Client: My target is the sulfur carrier subunit of molybdopterin synthase from a Flavobacteriaceae bacterium: MKVEIRFFGQLIDKLGLAVYELEVSVLKFEAVRDGIEQAFPALKSMSYQLAQNNAIIEGETALDQSAIDVFPPFSGG

My starting antibody Fv, numbered sequentially along each chain, is: VH: QVQLVQSGAEVKKPGSSVKVSCKASGGTENFYEDSWVRQAPGQGLEWMGGIIQKLGPTNYAQKFQGRVTITADESTSTAYMELSSLRSEDTAVYYCARYGYPTEKEPKVKGKRTAIWGQGTTVTVSS VL: QSALTQPASVSASPGQSITISCTGTSSDIPLLEFVSWYQQHPGKAPKLLIFDVTKRPSGVSHRFSGSKSGNTASLTISGLQAEDEADYYCASNDEFVEKVFGTGTKVTVL

Predicted structure:
Amino acid sequence: MKVEIRFFGQLIDKLGLAVYELEVSVLKFEAVRDGIEQAFPALKSMSYQLAQNNAIIEGETALDQSAIDVFPPFSGG
Amino acid sequence: QVQLVQSGAEVKKPGSSVKVSCKASGGTENFYEDSWVRQAPGQGLEWMGGIIQKLGPTNYAQKFQGRVTITADESTSTAYMELSSLRSEDTAVYYCARYGYPTEKEPKVKGKRTAIWGQGTTVTVSS
Amino acid sequence: QSALTQPASVSASPGQSITISCTGTSSDIPLLEFVSWYQQHPGKAPKLLIFDVTKRPSGVSHRFSGSKSGNTASLTISGLQAEDEADYYCASNDEFVEKVFGTGTKVTVL
């Protein structure tokens, strides 16, 4: 299954891209997290939040095929 | 050339509330974060809280919990911070800072985005 | 009372280099991965100098550099100039709660 990942804020600068197409076997939080961290190892040591359909993804939330947004901590300016 | 223009200075009495606005003008930017930072006279910077516009308010600094409300109106490109139960120690300059992101149709890297800061709004609380 | 501790002031002559430290104050709340530095001239809004520990936004002089080791971040200003006289703040995020600014450092150019 393919899902679009969108990076926001300082993550764009750190990772060098704003959009990534992720391939996962199942649309679940942990599968997506593990997939993006495998593609971008720098994220393993960083704080970030995942969101879909304007809602934070928590725990074992079932996901749909809409884009998943990745937010860094608040920049504060 | 987007600019952030904040509402004018205010003088308030203890126990009242203040609501500061922060309007983006001079261009069109997609902002994802609105943050509020204050600075008392002769003091350092203090983060009050922020909102990720698509998700709503996600965090307020613990010191301001229960007294601060941060909102945004995308239709007018304006963010707001309201602080209630004012005390003399709330006398400060209040700054908004807004951080943008690429449009959804321009996903490729720029790596050069920085926040834009407003000019500050002086709030004086005195009896 | 978590705060990032900075020296209150640092001074040096034009052309010299200075380093401003920024240290986490609690062993339970280490300095986080998104360290930034801000410059503030009197009466002006803060300006971002460094983000993500070491990176400069477009238009910021290469005289400004950032680093981190353990629970201390540092801003170095090389080739000090009169215009560098300002207040400087570090900032970091508590992983789960909020953004924290440092106590601030006044830089004086002698």
């Amino acid at each position: 299954m393919k899902v679009e990942i969108r990076f926001f804020g300082q993550l764009i600068d750190k990772l060098g891209l704003a959009v990534y197409e992720l391939e996962v076997s199942v649309l679940k939080f942990e599968a997506v997290r593990d997939g993006i961290e495998q593609a971008f190892p720098a994220l393993k040591s960083m704080s970030y939040q995942l969101a879909q359909n304007n809602a934070i993804i928590e725990g074992e939330t079932a996901l749909d095929q809409s884009a998943i947004d990745v937010f860094p901590p608040f920049s504060g300016g | 050339q987007v600019q952030l223009v904040q509402s004018g200075a205010e003088v308030k009495k203890p126990g009242s509330s203040v609501k500061v606005s922060c309007k983006a003008s001079g261009g069109t930017e997609n902002f994802y974060e609105d943050s509020w930072v204050r600075q008392a006279p002769g003091q350092g910077l203090e983060w009050m809280g922020g909102i990720i516009q698509k998700l709503g308010p996600t965090n307020y600094a613990q010191k301001f919990q229960g007294r601060v409300t941060i909102t945004a109106d995308e239709s007018t490109s304006t963010a707001y911070m309201e602080l209630s139960s004012l005390r003399s120690e709330d006398t400060a300059v209040y700054y908004c800072a807004r951080y943008g992101y690429p449009t959804e149709k321009e996903p490729k890297v720029k790596g050069k985005r920085t926040a834009i800061w407003g000019q500050g709004t002086t709030v004086t609380v005195s009896s | 009372q978590s705060a990032l501790t900075q020296p209150a002031s640092v001074s040096a002559s034009p052309g010299q280099s200075i380093t401003i430290s920024c240290t986490g104050t609690s062993s339970d709340i280490p300095l986080l991965e998104f360290v930034s530095w801000y410059q503030q001239h009197p009466g002006k809004a803060p300006k971002l100098l460094i983000f993500d520990v070491t990176k400069r936004p477009s238009g910021v002089s290469h005289r400004f550099s950032g680093s981190k080791s353990g629970n201390t971040a540092s801003l170095t200003i090389s080739g000090l100039q009169a215009e560098d006289e300002a207040d400087y703040y570090c900032a970091s995020n508590d992983e789960f709660v909020e953004k924290v600014f440092g106590t601030g450092t006044k830089v004086t150019v002698l």

What is the site like?

Consultant: It spans a short helix, neighboring strands and loops, and the C-terminal tail. All structures and binding outcomes here are computed predictions, not measurements. The starting antibody has no reliable pose, so its contacts are unknown.

Client: Does light-chain D52T, in CDR-L2, make it less effective at binding?

Consultant: No, it is predicted to be about equally effective. Thr52 rests against target Asp13, without evident benefit. The starting design remains the baseline.

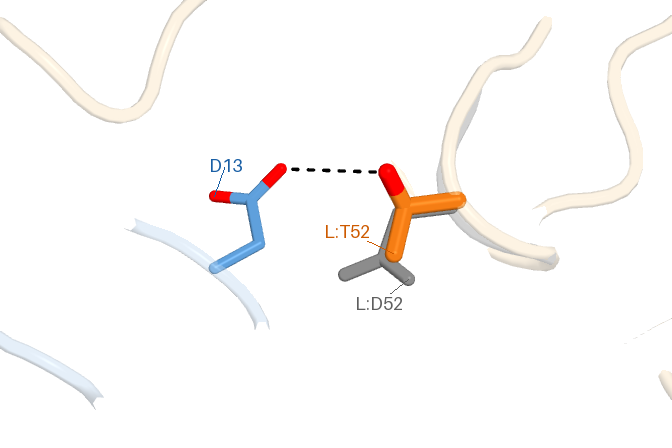
Light-chain D52T near target Asp13, with the old binder laid onto the new pose; in close-ups, old side chains are gray, new ones orange and target residues blue. The close-ups each come from a single predicted structure, whose polar contacts are dashed; the text goes by what most predictions agree on, which may be fewer bonds.

Client: Is binding enhanced by light-chain E33D, in CDR-L1?

Consultant: No, predicted binding is essentially unaltered. The acid is shorter, and the pose stays uncertain.

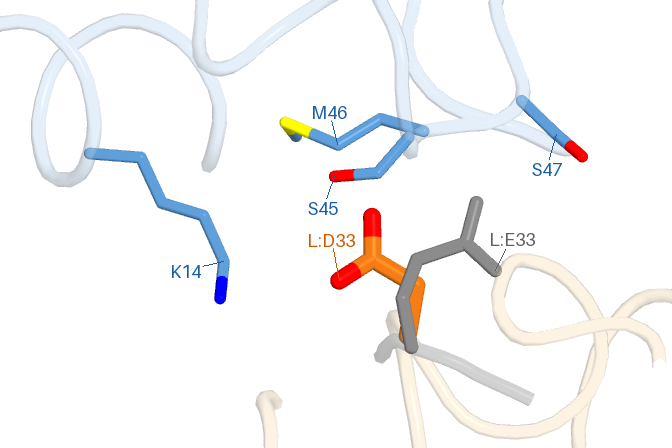
Light-chain E33D with target Lys14, Ser45, Met46 and Ser47.

Client: Is the antibody improved by heavy-chain P102V, in CDR-H3?

Consultant: It appears not; the prediction hardly moves. Removing proline can loosen a loop, but Val102 finds no lasting contact with the target.

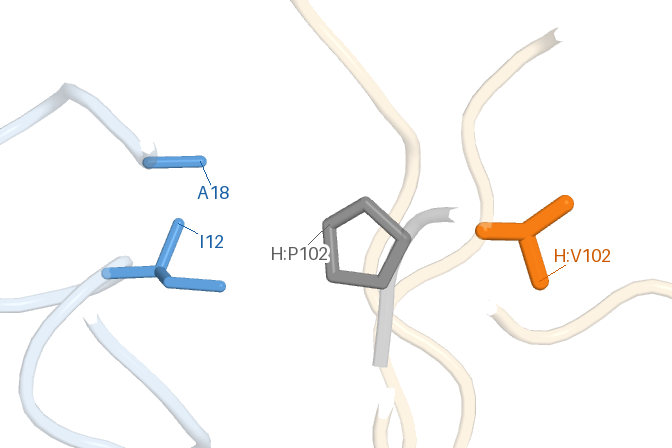
Heavy-chain P102V with target Ile12 and Ala18.

Client: Does heavy-chain Y99K, also in CDR-H3, weaken binding?

Consultant: Yes, according to the prediction. An aromatic ring gives way to a flexible positive side chain, but without a dependable pose, contacts cannot explain the loss.

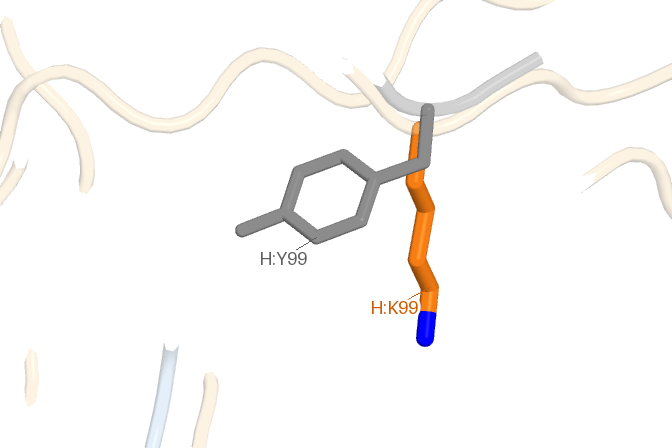
Heavy-chain Y99K, with the old binder laid onto the new pose and no target residue close enough to draw.

Client: Is binding enhanced by heavy-chain R113N with light-chain F51G, in CDR-H3 and the framework respectively?

Consultant: No, computed binding is about the same. Both side chains shrink and the pose remains unresolved, so the baseline is still the starting design.

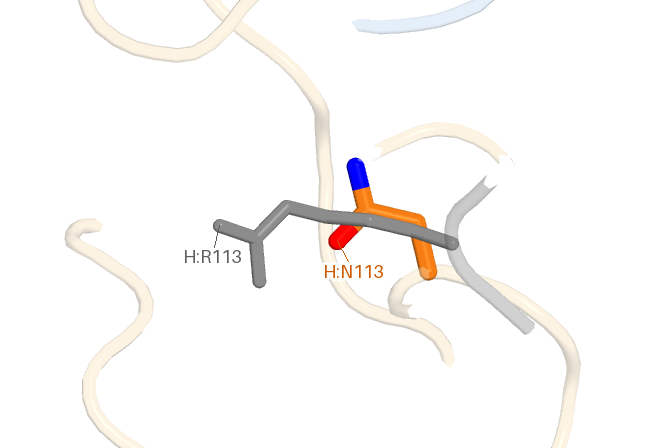
Heavy-chain R113N, with the old binder laid onto the new pose and no target residue close enough to draw.

Client: Is it improved by heavy-chain Y101D, in CDR-H3, with light-chain V97H, in CDR-L3?

Consultant: It appears so: predicted binding improves, and this design becomes the baseline. Light-chain His97 sits against target Ser47 and hydrogen-bonds to it, which valine's side chain cannot do. Heavy-chain Asp101 has no consistent target contact. The histidine may help settle the pose, but the mutations' effects cannot be separated.

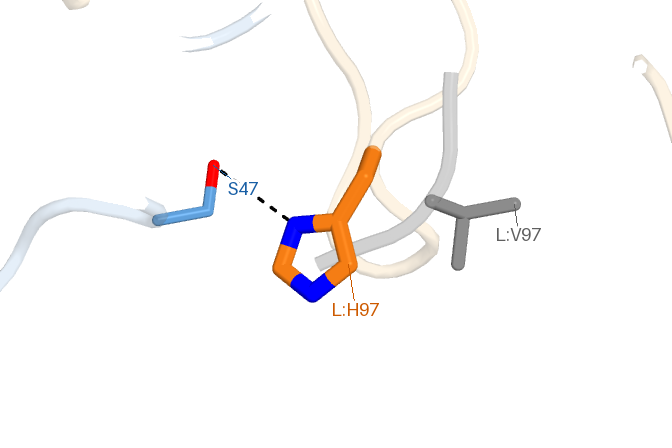
Light-chain V97H near target Ser47, with the old binder laid onto the new pose.

Client: Take heavy-chain V109D/R113S with light-chain E33D. In CDR-H3, Val109 contacts target Ile12, Leu17 and Ala18, and Arg113 forms a salt bridge with Asp13. Light-chain Glu33 has a backbone hydrogen bond to target Lys14 and touches Met46. Is this design less effective?

Consultant: Yes, it is predicted to be less effective. Heavy-chain Asp109 leaves the hydrophobic patch, and Ser113 offers target Asp13 only a hydrogen bond. Light-chain Asp33 just grazes target Lys14 and Ser45, while light-chain Asp52 loses its backbone hydrogen bond to target Gln10. Lost nonpolar packing and charge pairing are both plausible causes.

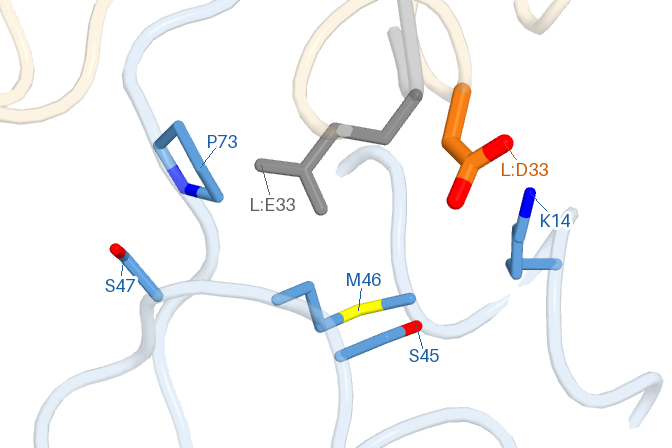
Light-chain E33D with target Lys14, Ser45, Met46, Ser47 and Pro73.

Client: Heavy-chain Pro57, in CDR-H2, leans on target Ile56. Light-chain Lys99, in CDR-L3, lies against target Ser75 and Gly76, hydrogen-bonding to the Ser75 backbone. Does heavy-chain P57G with light-chain K99Y enhance binding?

Consultant: No, predicted binding is diminished, and the pose becomes uncertain. Glycine may loosen CDR-H2, or tyrosine may crowd the target's tail; either could be responsible.

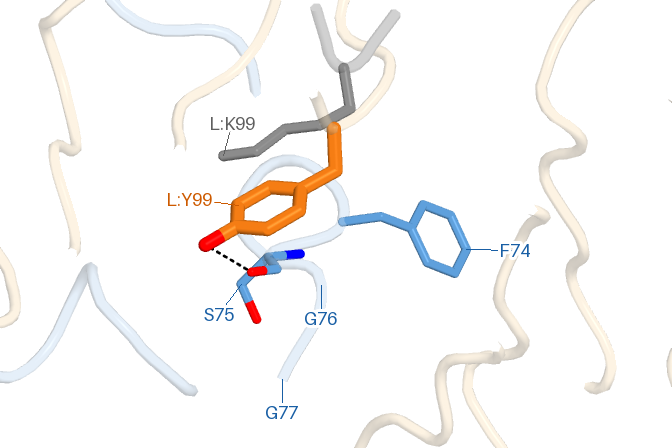
Light-chain K99Y with target Phe74, Ser75, Gly76 and Gly77.

Client: Heavy-chain Ile51, in CDR-H2, only brushes target Phe74. Is I51L an improvement?

Consultant: It appears not; modeled binding worsens. Leu51 brushes Phe74 too, but heavy-chain Tyr32 loses target Phe71, and heavy-chain Val109 loses target Ile12. Isoleucine's branching may support the surrounding loops.

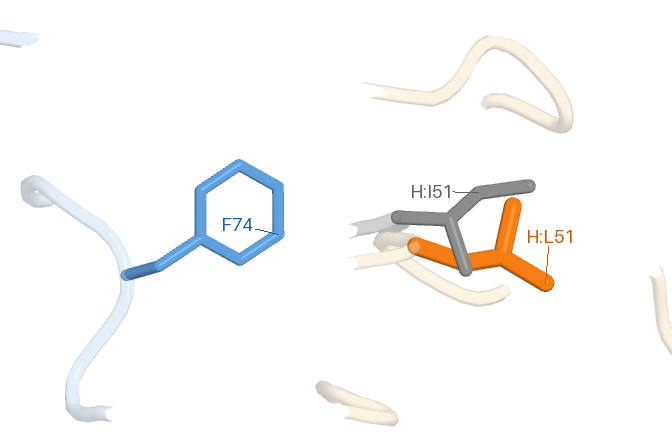
Heavy-chain I51L with target Phe74.

Client: Light-chain Phe34, in CDR-L1, nestles among target Gln10, Lys14, Met46, Pro72 and Pro73. Does F34G make the antibody less effective?

Consultant: Yes, predicted binding falls, and no clear pose survives. The ring probably fills the space between the target's helix and tail, which glycine would leave empty.

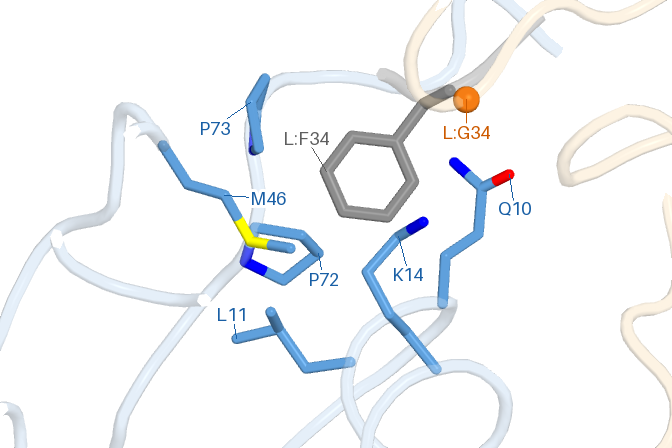
Light-chain F34G laid onto the earlier pose, with target Gln10, Leu11, Lys14, Met46, Pro72 and Pro73.

Client: Heavy-chain Arg113 pairs with target Asp13, and light-chain Phe51 lies against target Gln10 and Asp13. Is binding enhanced by heavy-chain R113K with light-chain F51Y?

Consultant: No, it is predicted to diminish. Neither new residue holds a stable contact. Light-chain Asp52 trades its backbone hydrogen bond to target Gln10 for packing, and heavy-chain Val109 loses target Ile12. Lysine may lack arginine's reach, or the added hydroxyl may fit poorly.

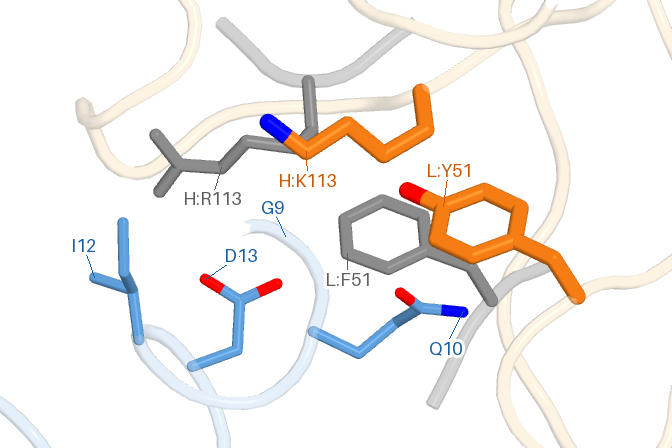
Heavy-chain R113K and light-chain F51Y with target Gly9, Gln10, Ile12 and Asp13.

Client: Heavy-chain Pro107, in CDR-H3, rests on target Phe8. Does P107D improve the design?

Consultant: It appears not; computed binding worsens. Asp107 makes no lasting contact and heavy-chain Val109 loses target Ile12, although heavy-chain Arg113 gains a hydrogen bond to the target's Gly9 backbone. Proline's rigid, nonpolar ring probably suits that aromatic surface better than a charge does.

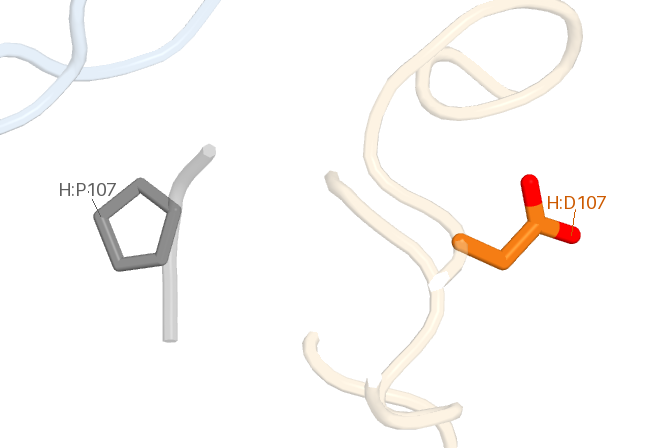
Heavy-chain P107D, with the old binder laid onto the new pose and no target residue close enough to draw.

Client: Consider heavy-chain Y32H/I52V with light-chain S36E. Tyr32, in CDR-H1, contacts target Gly9 and Phe71 and hydrogen-bonds to the Gly9 backbone. Ile52, in CDR-H2, meets target Phe71 and Phe74. Ser36, in CDR-L1, skims target Ser75. Is binding less effective?

Consultant: Yes, in the prediction, and the pose is no longer reliable. The smaller heavy-chain residues may cover the target's phenylalanines poorly, or glutamate may crowd its tail. No single mutation can be blamed.

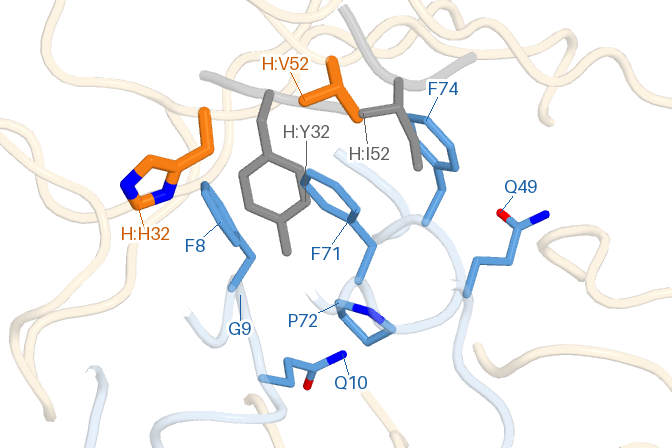
Heavy-chain Y32H/I52V with target Phe8, Gly9, Gln10, Gln49, Phe71, Pro72 and Phe74.

Client: Light-chain Lys99 still touches target Ser75 and Gly76, with its hydrogen bond to the Ser75 backbone. Is binding enhanced by K99A?

Consultant: Yes, predicted binding is enhanced, making this the baseline. Ala99 meets target Phe74. Heavy-chain Ala97 and Tyr99 now reach target Gly77, and light-chain Phe34 gains target Leu11. A small side chain seems to let the tail settle between the chains, outweighing the lost hydrogen bond. That also fits the poorer design containing bulky tyrosine here.

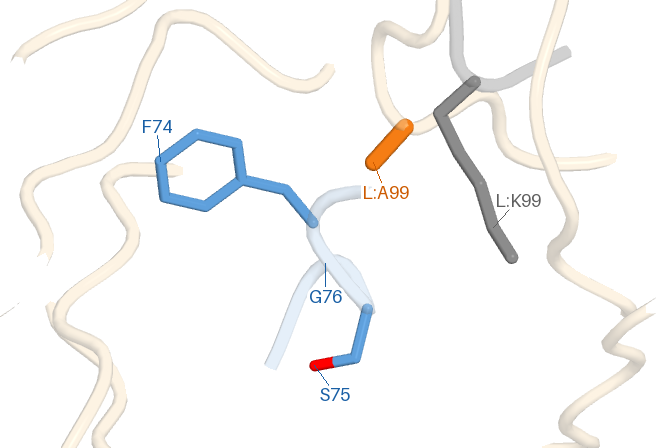
Light-chain K99A with target Phe74, Ser75 and Gly76.

Client: On the heavy chain, Ile52 contacts target Phe71 and Phe74, Asn59 in CDR-H2 contacts Phe74, and Arg113 lies against Gly9 and Ile12 while pairing with Asp13. Is I52V/N59T/R113W an improvement?

Consultant: It appears not; predicted binding worsens. Val52 and Thr59 keep those contacts, but Trp113 moves to target Gln10, without the salt bridge. Heavy-chain Glu33 and Ser35 lose target Gly76, and heavy-chain Tyr99 loses Gln10. New contacts from heavy-chain Val109 to target Gly9 and light-chain His97 to target Gln49 apparently cannot compensate. Losing arginine is a plausible cause, but it is not isolated.

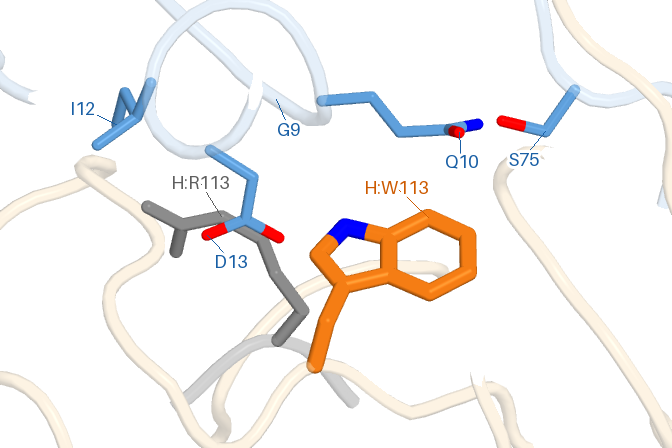
Heavy-chain R113W with target Gly9, Gln10, Ile12, Asp13 and Ser75.

Client: Take heavy-chain I52L with light-chain E33D/E98R. Ile52 sits on target Phe71 and Phe74, Glu33 has its backbone bond to target Lys14 and touches Met46, and Glu98, in CDR-L3, has no regular contact. Does this make binding less effective?

Consultant: No, it is predicted to be more effective, and this becomes the baseline. Heavy-chain Leu52 and light-chain Asp33 preserve those contacts, while light-chain Arg98 grazes target Phe74. Light-chain His97 adds target Tyr48 and Gln49, plus a backbone-to-backbone hydrogen bond with Phe74, as light-chain Asn93 loses its bond to that backbone. CDR-L3 may be better seated, though no mutation earns the credit alone.

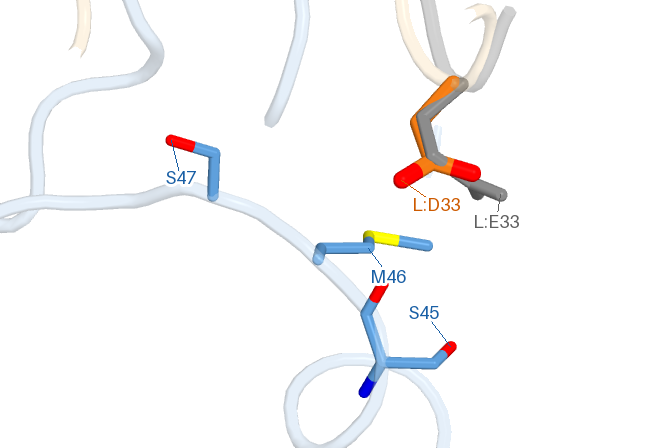
Light-chain E33D with target Ser45, Met46 and Ser47.

Client: Heavy-chain Glu33, in CDR-H1, lies against target Phe74 and Ser75, hydrogen-bonding to the Ser75 side chain and the Ser75 and Gly76 backbone. Is binding enhanced by E33N?

Consultant: No, predicted binding is greatly diminished. Asn33 keeps only the Phe74 contact. Heavy-chain Ser35 loses target Gly76, and heavy-chain Tyr99 loses target Ser75, although light-chain Ala99 now touches it. Glutamate's length and charged carboxylate probably anchor the tail in a way that shorter, neutral asparagine cannot.

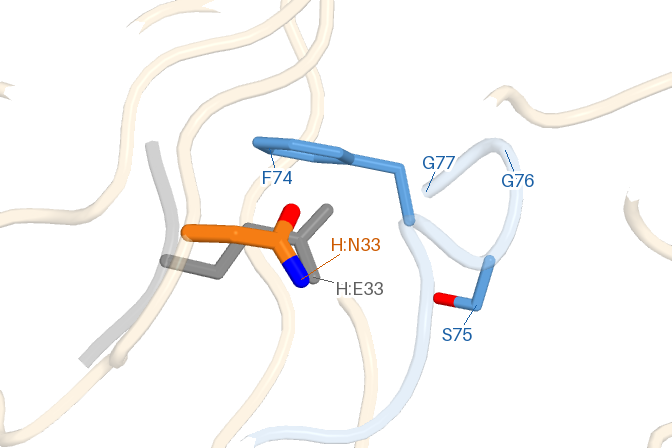
Heavy-chain E33N with target Phe74, Ser75, Gly76 and Gly77.

Client: Light-chain Phe34 now contacts target Gln10, Leu11, Lys14, Pro72 and Pro73. Does F34Y improve the antibody?

Consultant: It appears not; modeled binding worsens. Tyr34 keeps those neighbors and adds target Ser47, hydrogen-bonding to its backbone, as does light-chain Asp33. The contacts do not explain the decline, though burying a hydroxyl may cost more than it returns.

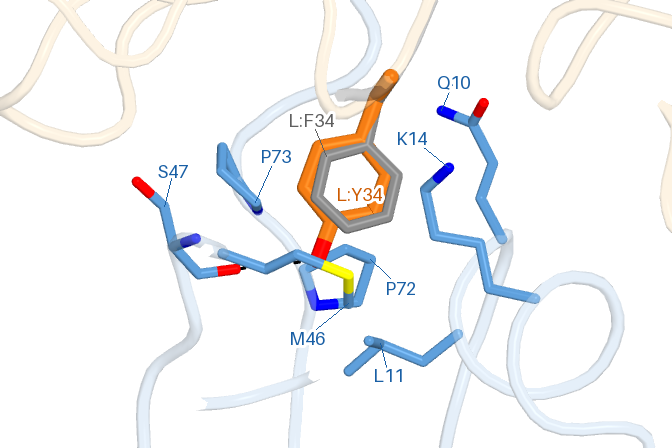
Light-chain F34Y with target Gln10, Leu11, Lys14, Met46, Ser47, Pro72 and Pro73.

Client: Which design is best overall?

Consultant: The one carrying heavy-chain I52L/Y101D and light-chain E33D/V97H/E98R/K99A. It has a confidently modeled interface and is predicted to bind far better than the start: VH: QVQLVQSGAEVKKPGSSVKVSCKASGGTENFYEDSWVRQAPGQGLEWMGGILQKLGPTNYAQKFQGRVTITADESTSTAYMELSSLRSEDTAVYYCARYGDPTEKEPKVKGKRTAIWGQGTTVTVSS VL: QSALTQPASVSASPGQSITISCTGTSSDIPLLDFVSWYQQHPGKAPKLLIFDVTKRPSGVSHRFSGSKSGNTASLTISGLQAEDEADYYCASNDEFHRAVFGTGTKVTVL

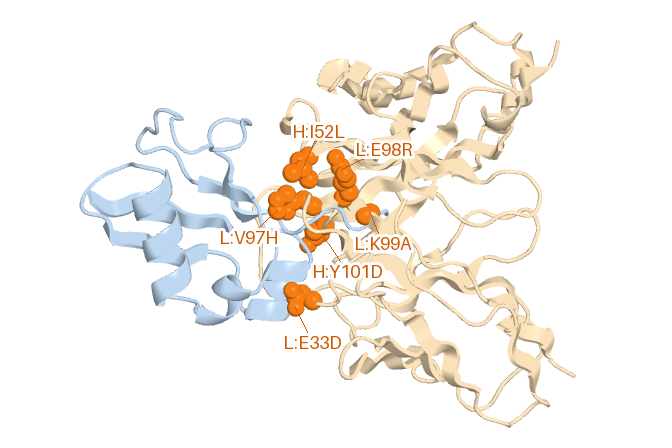
The final complex, with the target pale blue, the binder pale orange and side chains that differ from the start as orange spheres.

Client: What does this target want from a binder?

Consultant: The predictions favor holding its tail, Phe74 through Gly77, between the two chains. That calls for glutamate at heavy-chain 33 to supply hydrogen bonds and a small residue at light-chain 99 to leave room. Heavy-chain Tyr32 and Leu52 cover target Phe71, with Leu52 also on Phe74, while light-chain His97 links target Ser47 to the tail.

Around the target's helix, they favor phenylalanine at light-chain 34 and nonpolar heavy-chain Pro107 and Val109 against target Phe8 and Leu17. Heavy-chain Arg113 pairs with target Asp13, and light-chain Asp52 with target Lys14, although the evidence for Val109 and Arg113 comes from combined mutations.

They argue against putting acids on those hydrophobic patches, crowding the tail or replacing its glutamate anchor with asparagine. Even conservative swaps, such as heavy-chain I51L or light-chain F34Y, can lower predicted binding, and an extra hydrogen bond does not guarantee a gain.